The target is a helix-turn-helix domain protein from Bacteroidota.

Target sequence: MLFNLIGKSMAKREKVNLNRLRIVLAEKNKTNRWLAEQLGVTEGTVSKWATNTHQPTLETLYQISVLFKIDIHDLIESTLPKK

Starting nanobody, numbered sequentially along the chain: QVQLVESGGGPVEAGGSLRLSCAASGRTFSIFFMAWFRQAPGKEREFLSVLNHLGDVASIADSVKGRFTMSRDPAKITVYLQMNGLKPEDTAVYYCAASRQPLRGGYYRPDRYDDWGQGTQVTVSS

The two are predicted to dock like this:
């Protein structure tokens, strides 16, 4: 019973995104390939960031924020409860 | 501002090897790409290789592919150019360059790079 409650809680948070790259790419109407070309990385690397399978470095997030002329915080999920 | 200092040049015999270093200082977090170029007397500056900010080779010129390898020290903003099988036609001043902006194509073009070192001479004797 305790394991079921912990399992439910873990499963509810199983897919927690840390970065918002997929959302920002969609908002800017840009592809993973386009971003890969701009940053000189592979499309596979960008895909792993966008799916949150791997995380971009802070330097990578800085570069993306400069490229899109957005706040770097737009690329990171908030950890605070918010509406 | 980013400051770039090349080192490791000098005379070398044909068939030999040489490793160039480029140390970056200043606002190094702003570096998007680092590249090696060379310029032989009377010729235009030639692109050799470029690394992205992750330390991966984004491109290398066909003229040196298989002989030259670009890499980065993972602990520092220092890039290297390992040159093997050197030929007299590799004689040139070798330059390190940094771009502080995302590439928009044309990483082989010198005008895409914001900061340049003073260069290091490589002289390959026969």
């Amino acid at each position: 019973m305790l394991f079921n409650l912990i399992g439910k809680s873990m499963a509810k948070r199983e897919k927690v995104n840390l970065n918002r790259l997929r959302i920002v790419l969609a908002e800017k109407n840009k592809t993973n390939r386009w971003l890969a070309e701009q940053l000189g990385v592979t499309e596979g690397t960008v895909s792993k960031w966008a799916t949150n399978t791997h995380q971009p470095t802070l330097e990578t997030l800085y570069q993306i924020s400069v490229l899109f002329k957005i706040d770097i915080h737009d690329l990171i999920e908030s950890t605070l409860p918010k509406k | 501002q980013v400051q770039l200092v090349e080192s490791g040049g000098g005379p070398v015999e044909a068939g030999g090897s040489l490793r160039l270093s480029c140390a970056a200082s200043g606002r190094t977090f702003s570096i998007f790409f680092m590249a090696w170029f060379r310029q032989a007397p009377g010729k235009e500056r030639e692109f050799l290789s470029v690394l992205n900010h992750l330390g991966d080779v984004a491109s290398i010129a066909d003229s040196v592919k298989g002989r030259f390898t670009m890499s980065r020290d993972p602990a520092k903003i220092t890039v290297y150019l390992q040159m093997n099988g050197l030929k007299p036609e590799d004689t040139a001043v070798y330059y390190c360059a940094a771009s502080r902006q995302p590439l928009r194509g044309g990483y082989y073009r010198p005008d895409r790079y914001d900061d340049w070192g003073q260069g290091t001479q490589v002289t390959v004797s026969s």

All structures and outcomes described here are model predictions, and none has been checked by experiment.

## Trial 1: F33W

The CDR1 substitution F33W is expected to give a weaker binder than the starting design, which remains the template, or best design so far. F33 rests against target L39 and G40, where a helix gives way to a loop. With tryptophan, the complex cannot be modelled reliably. Glycine exposes backbone on which a flat ring can lie, and the larger indole may overrun this surface.

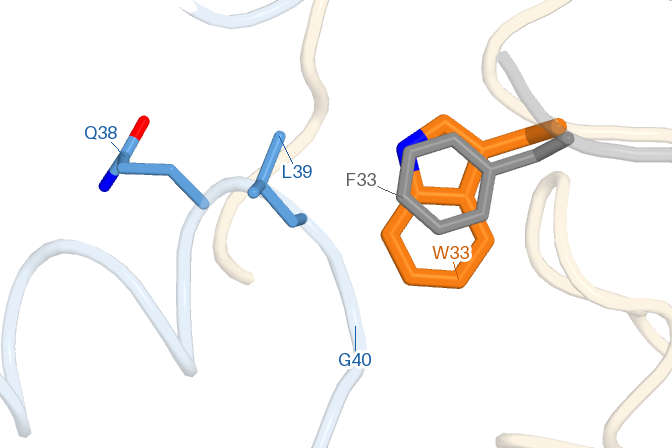
F33W beside target Q38, L39 and G40, with the old side chain gray, the new one orange and target residues blue. In every panel, a dashed line is a polar contact in that particular model; the text counts only contacts that most of the models share.

## Trial 2: I31R

With I31R in CDR1, weaker binding is predicted, and the template stands. I31 hydrogen-bonds to target Q63 through its backbone. Arginine retains those backbone atoms, yet the variant's placement becomes uncertain, so the side chain may matter indirectly by shaping the loop.

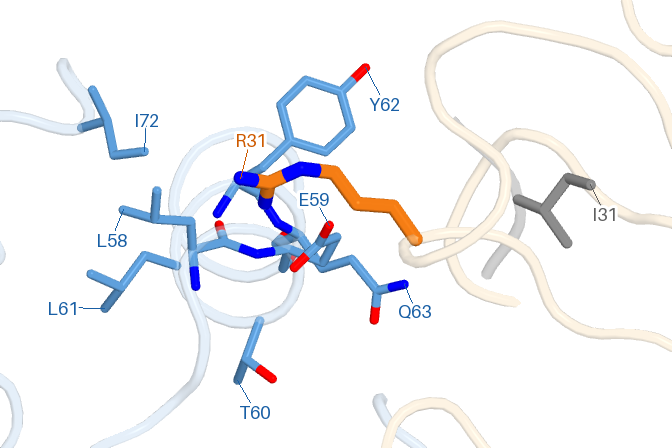
I31R, overlaid on the earlier design's pose, near target E59, T60, Y62 and Q63.

## Trial 3: F32W

F32W, also in CDR1, is expected to weaken binding and is not kept. F32 lies against Q63 and V66 on a target helix, whereas W32 yields no dependable arrangement. The extra ring may be hard to accommodate there.

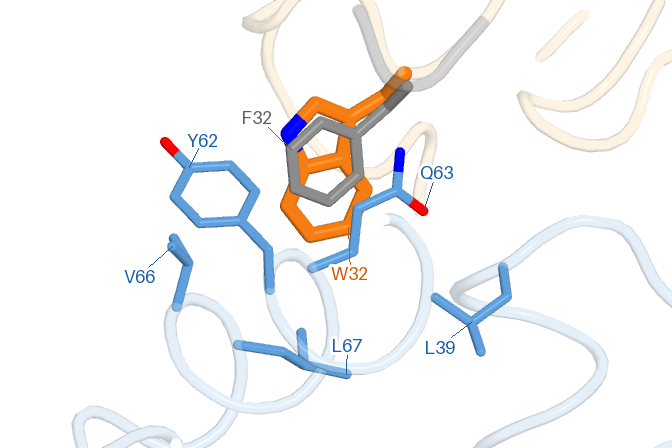
F32W with target L39, Y62, Q63, V66 and L67.

## Trial 4: R104V

The CDR3 substitution R104V is expected to make a stronger binder and enters the template. Arginine only grazes target Q38, and so does valine, so the contacts do not explain the gain. A compact side chain may be cheaper to hold at the interface's edge than a long, flexible, charged one.

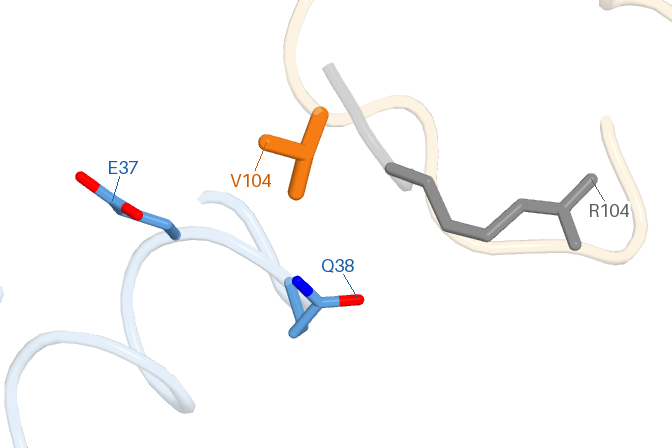
R104V beside target E37 and Q38.

## Trial 5: F32T

A much weaker binder is predicted for F32T, and the template keeps F32. The ring's contacts with target Q63 and V66 give way to an unresolved binding mode. Threonine, short and polar, probably covers too little of the helix surface.

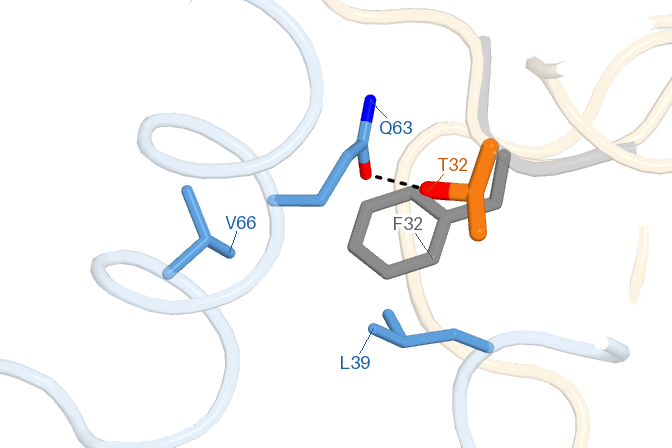
F32T with target L39, Q63 and V66.

## Trial 6: A58I

A58I, in CDR2, is expected to strengthen binding and is carried forward. Alanine hardly reaches target G40, while isoleucine sits against it. Elsewhere, binder L54 loses its close contact with target W49. The added nonpolar cover over the glycine appears to outweigh that loss.

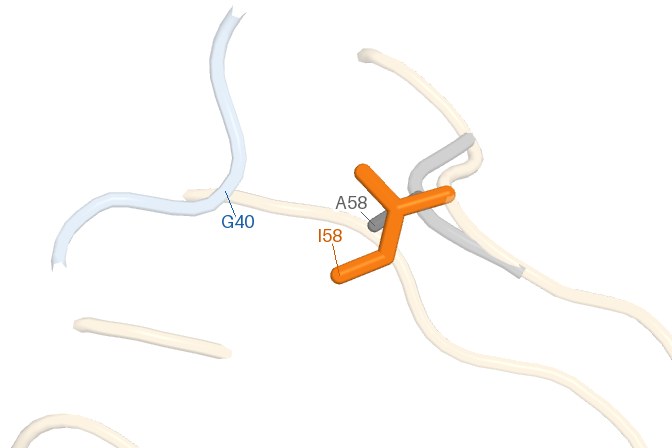
A58I next to target G40.

## Trial 7: F29D, H53W and D56G

Combining F29D in CDR1 with H53W and D56G in CDR2 gives what is expected to be a far weaker binder, so none is retained. In the template, F29 leans on target Y62, and H53 contacts target E59 and hydrogen-bonds to T60 and Q63. D56 has no stable partner.

The variant cannot be placed with confidence. Aspartate removes an aromatic contact, tryptophan changes the size and hydrogen-bonding geometry at 53, and glycine may loosen the loop, but their effects cannot be separated.

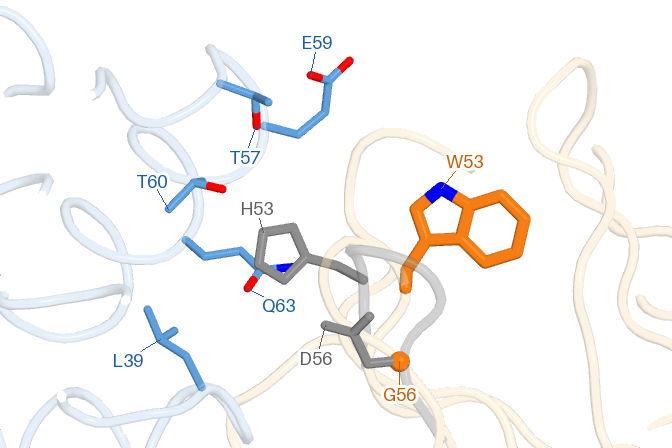
H53W and D56G, overlaid on the earlier design's pose, near target E59, T60 and Q63.

## Trial 8: S30W, I31S and L54T

S30W and I31S in CDR1, together with L54T in CDR2, sharply lower the predicted binding strength, and the template is unchanged. Beforehand, S30 sits against target Y62, the I31 backbone bonds to target Q63, and L54 brushes target V41, W49 and T60. Afterwards, no trustworthy complex emerges. Crowding at 30 or the loss of either nonpolar side chain could be responsible.

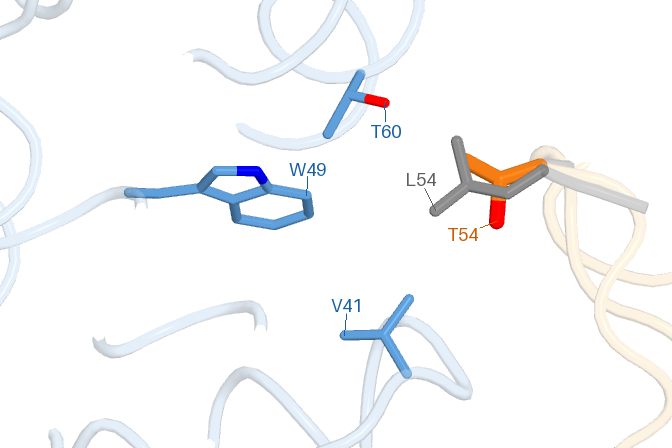
L54T with target V41, W49 and T60.

## Trial 9: F29Y, F32L and Q101K

The variant with F29Y and F32L in CDR1 and Q101K in CDR3 is expected to be a stronger binder and becomes the template. Y29 preserves the aromatic contact with target Y62 and adds a hydrogen bond to target Q63, made through its backbone and not its new hydroxyl. F32 had been touching target L39 and Q63, and L32 keeps the Q63 contact. Neither glutamine nor lysine at 101 engages the target steadily.

Elsewhere, the binder's S30 backbone gains a hydrogen bond to Q63 and L54 returns to target W49, while H53 releases target E59 and Q63. CDR1 seems to settle differently against the helix, although no single substitution can be credited.

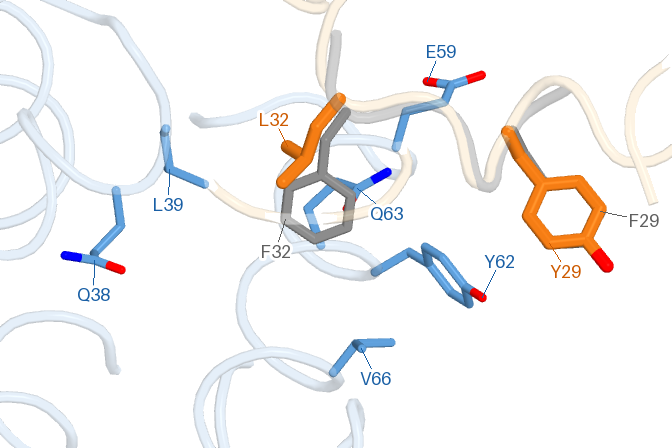
F29Y and F32L near target L39, E59, Y62, Q63 and V66.

## Trial 10: L32I, F33Y and V104T

L32I, F33Y and V104T together are expected to bind much more weakly and are set aside. In the template, L32 meets target Q63, F33 covers target L39 and G40, and V104 now rests on target E37 and Q38. The variant has no well-defined position on the target. Each change is modest, a shifted branch or a new hydroxyl, but all fall on contact residues, and any could contribute.

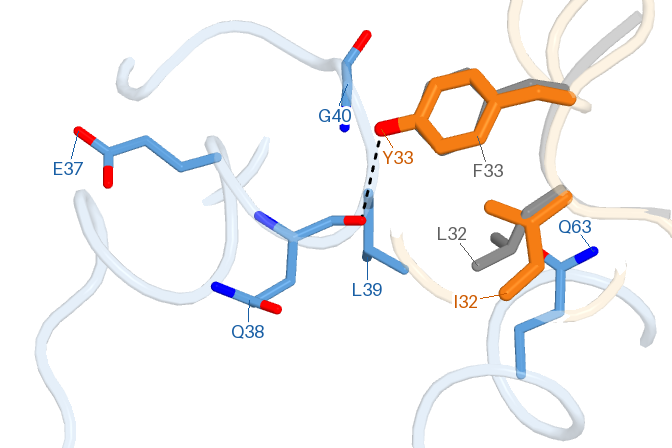
L32I and F33Y with target E37, Q38, L39, G40 and Q63.

## Trial 11: L32F, F33N and I58T

For L32F, F33N and I58T, the prediction is a far weaker binder, and the template holds. The contacts of L32 with target Q63, F33 with target L39 and G40, and I58 with G40 give way to an unreliable model. Phenylalanine was accommodated at 32 earlier, so the likelier cause is the pair of small polar residues replacing the nonpolar cover over G40.

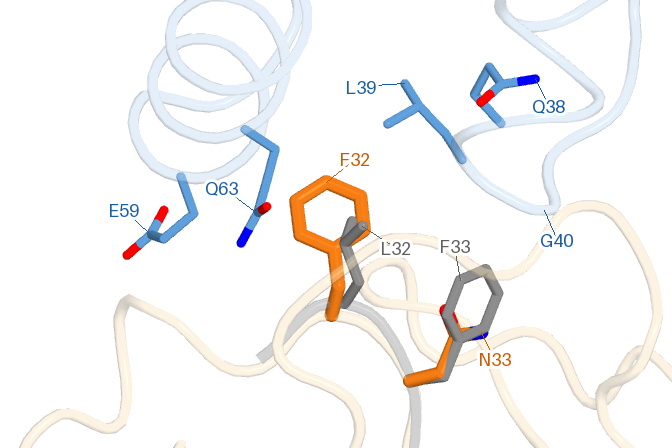
L32F and F33N, overlaid on the earlier design's pose, near target L39, G40 and Q63.

## Trial 12: F33W

Applied to the current template, F33W is expected to make a much weaker binder and is dropped. Phenylalanine still lies on target L39 and G40, and tryptophan again leaves the binding mode uncertain. The intervening substitutions have apparently made no room for a larger ring.

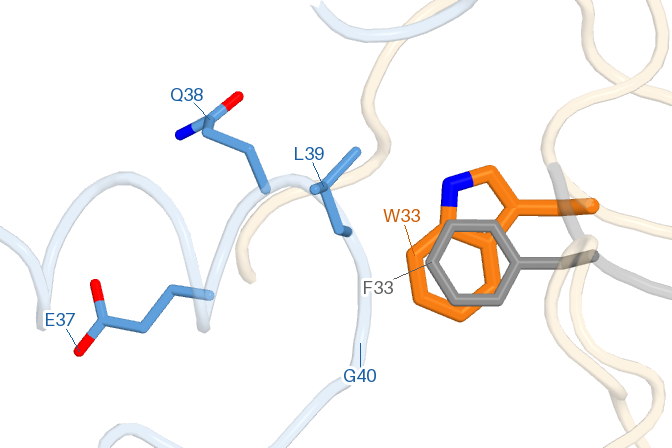
F33W with target E37, Q38, L39 and G40.

## Trial 13: F33L

Predicted binding falls steeply with F33L, so F33 stays. Leucine is also hydrophobic, but no credible arrangement replaces the ring's contact with target L39 and G40. This suggests that the site needs a flat face as well as nonpolar character.

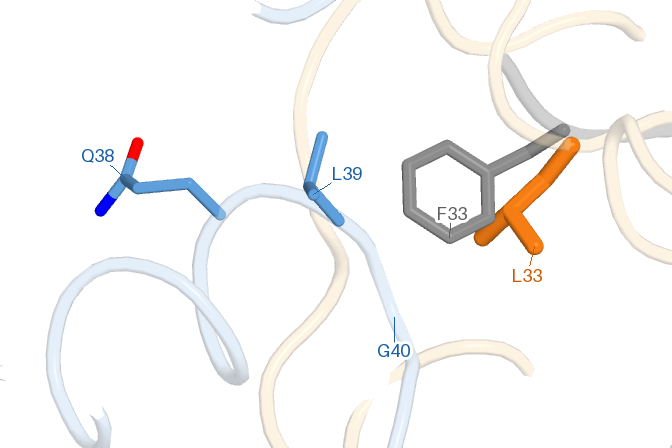
F33L beside target Q38, L39 and G40.

## Trial 14: F33Y

F33Y on its own is expected to give a far weaker binder and is not adopted. Tyrosine keeps the ring that lay on target L39 and G40, yet the complex is no longer confidently modelled. Its hydroxyl may clash or be buried without a partner. This substitution could by itself account for the outcome of trial 10.

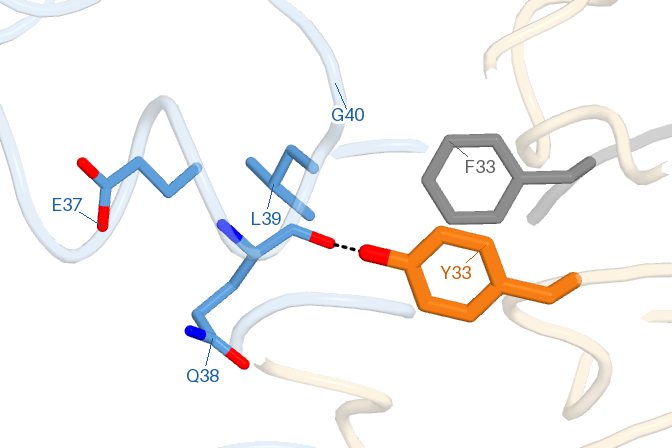
F33Y with target E37, Q38, L39 and G40.

## Trial 15: I31T

A much weaker binder is expected from I31T, and the template keeps isoleucine. By now I31 only skims target Q63, so direct contacts do not explain why the T31 variant cannot be placed reliably. Since arginine is also disfavored, a nonpolar side chain here may support the conformation of CDR1.

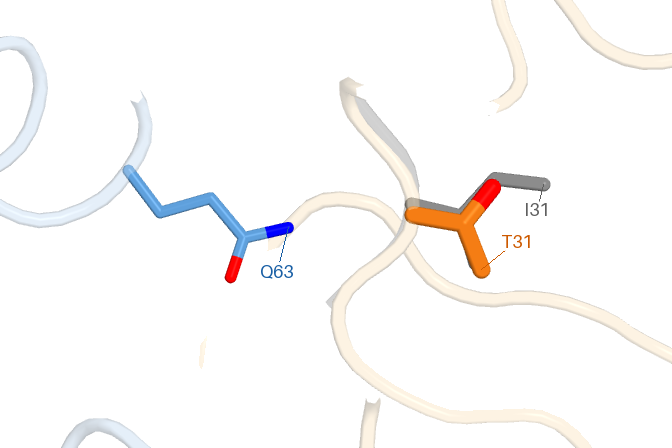
I31T beside target Q63.

## Trial 16: Y29T, P102Q and V104T

Y29T in CDR1, with P102Q and V104T in CDR3, is expected to weaken binding greatly and is not carried forward. In the template, Y29 contacts target Y62 and bonds through its backbone to Q63, P102 rests on target Q38, and V104 meets target E37 and Q38. The variant's placement is doubtful. It gives up an aromatic ring, proline's rigidity and a nonpolar contact at once, so the cause cannot be isolated.

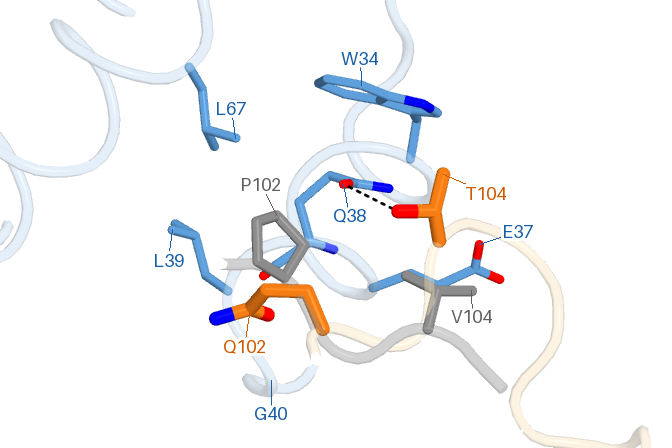
P102Q and V104T near target W34, E37, Q38, L39 and L67.

## The final design

The best design is the template from trial 9, carrying F29Y, F32L, A58I, Q101K and R104V. It is expected to be a far stronger binder than the starting nanobody, though its interface is modelled with only moderate confidence.

Final sequence: QVQLVESGGGPVEAGGSLRLSCAASGRTYSILFMAWFRQAPGKEREFLSVLNHLGDVISIADSVKGRFTMSRDPAKITVYLQMNGLKPEDTAVYYCAASRKPLVGGYYRPDRYDDWGQGTQVTVSS

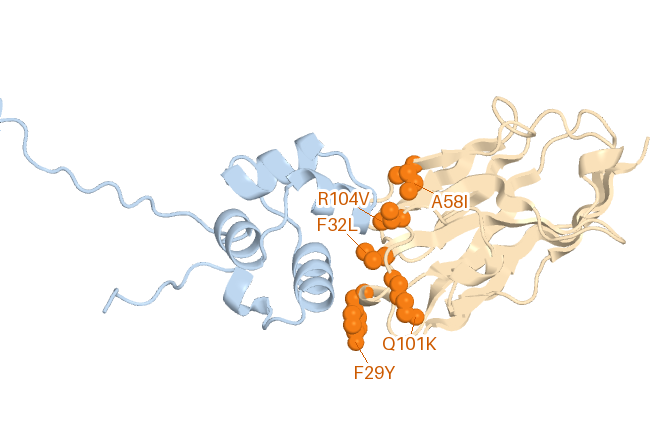
The final complex, with the target pale blue, the binder pale orange and side chains that differ from the start as orange spheres.

## What the predictions favor

The predictions favor nonpolar cover over target L39 and G40, supplied by phenylalanine at binder position 33 and isoleucine at 58. In CDR2, N52 hydrogen-bonds to the G40 backbone, H53 bonds to target T60, and L54 lies against target V41 and W49, although these binder residues are never varied alone.

Along the helix bearing target Y62 and Q63, the favored designs have an aromatic ring at binder position 29, isoleucine at 31, and leucine or phenylalanine at 32. The backbone of Y29 and S30 provides the final hydrogen bonds to Q63. In CDR3, P102 and V104 meet the target's E37–Q38 patch, with valine preferred to arginine at 104.

The substitutions to avoid are tryptophan, leucine or even tyrosine at 33, arginine or threonine at 31, and tryptophan or threonine at 32.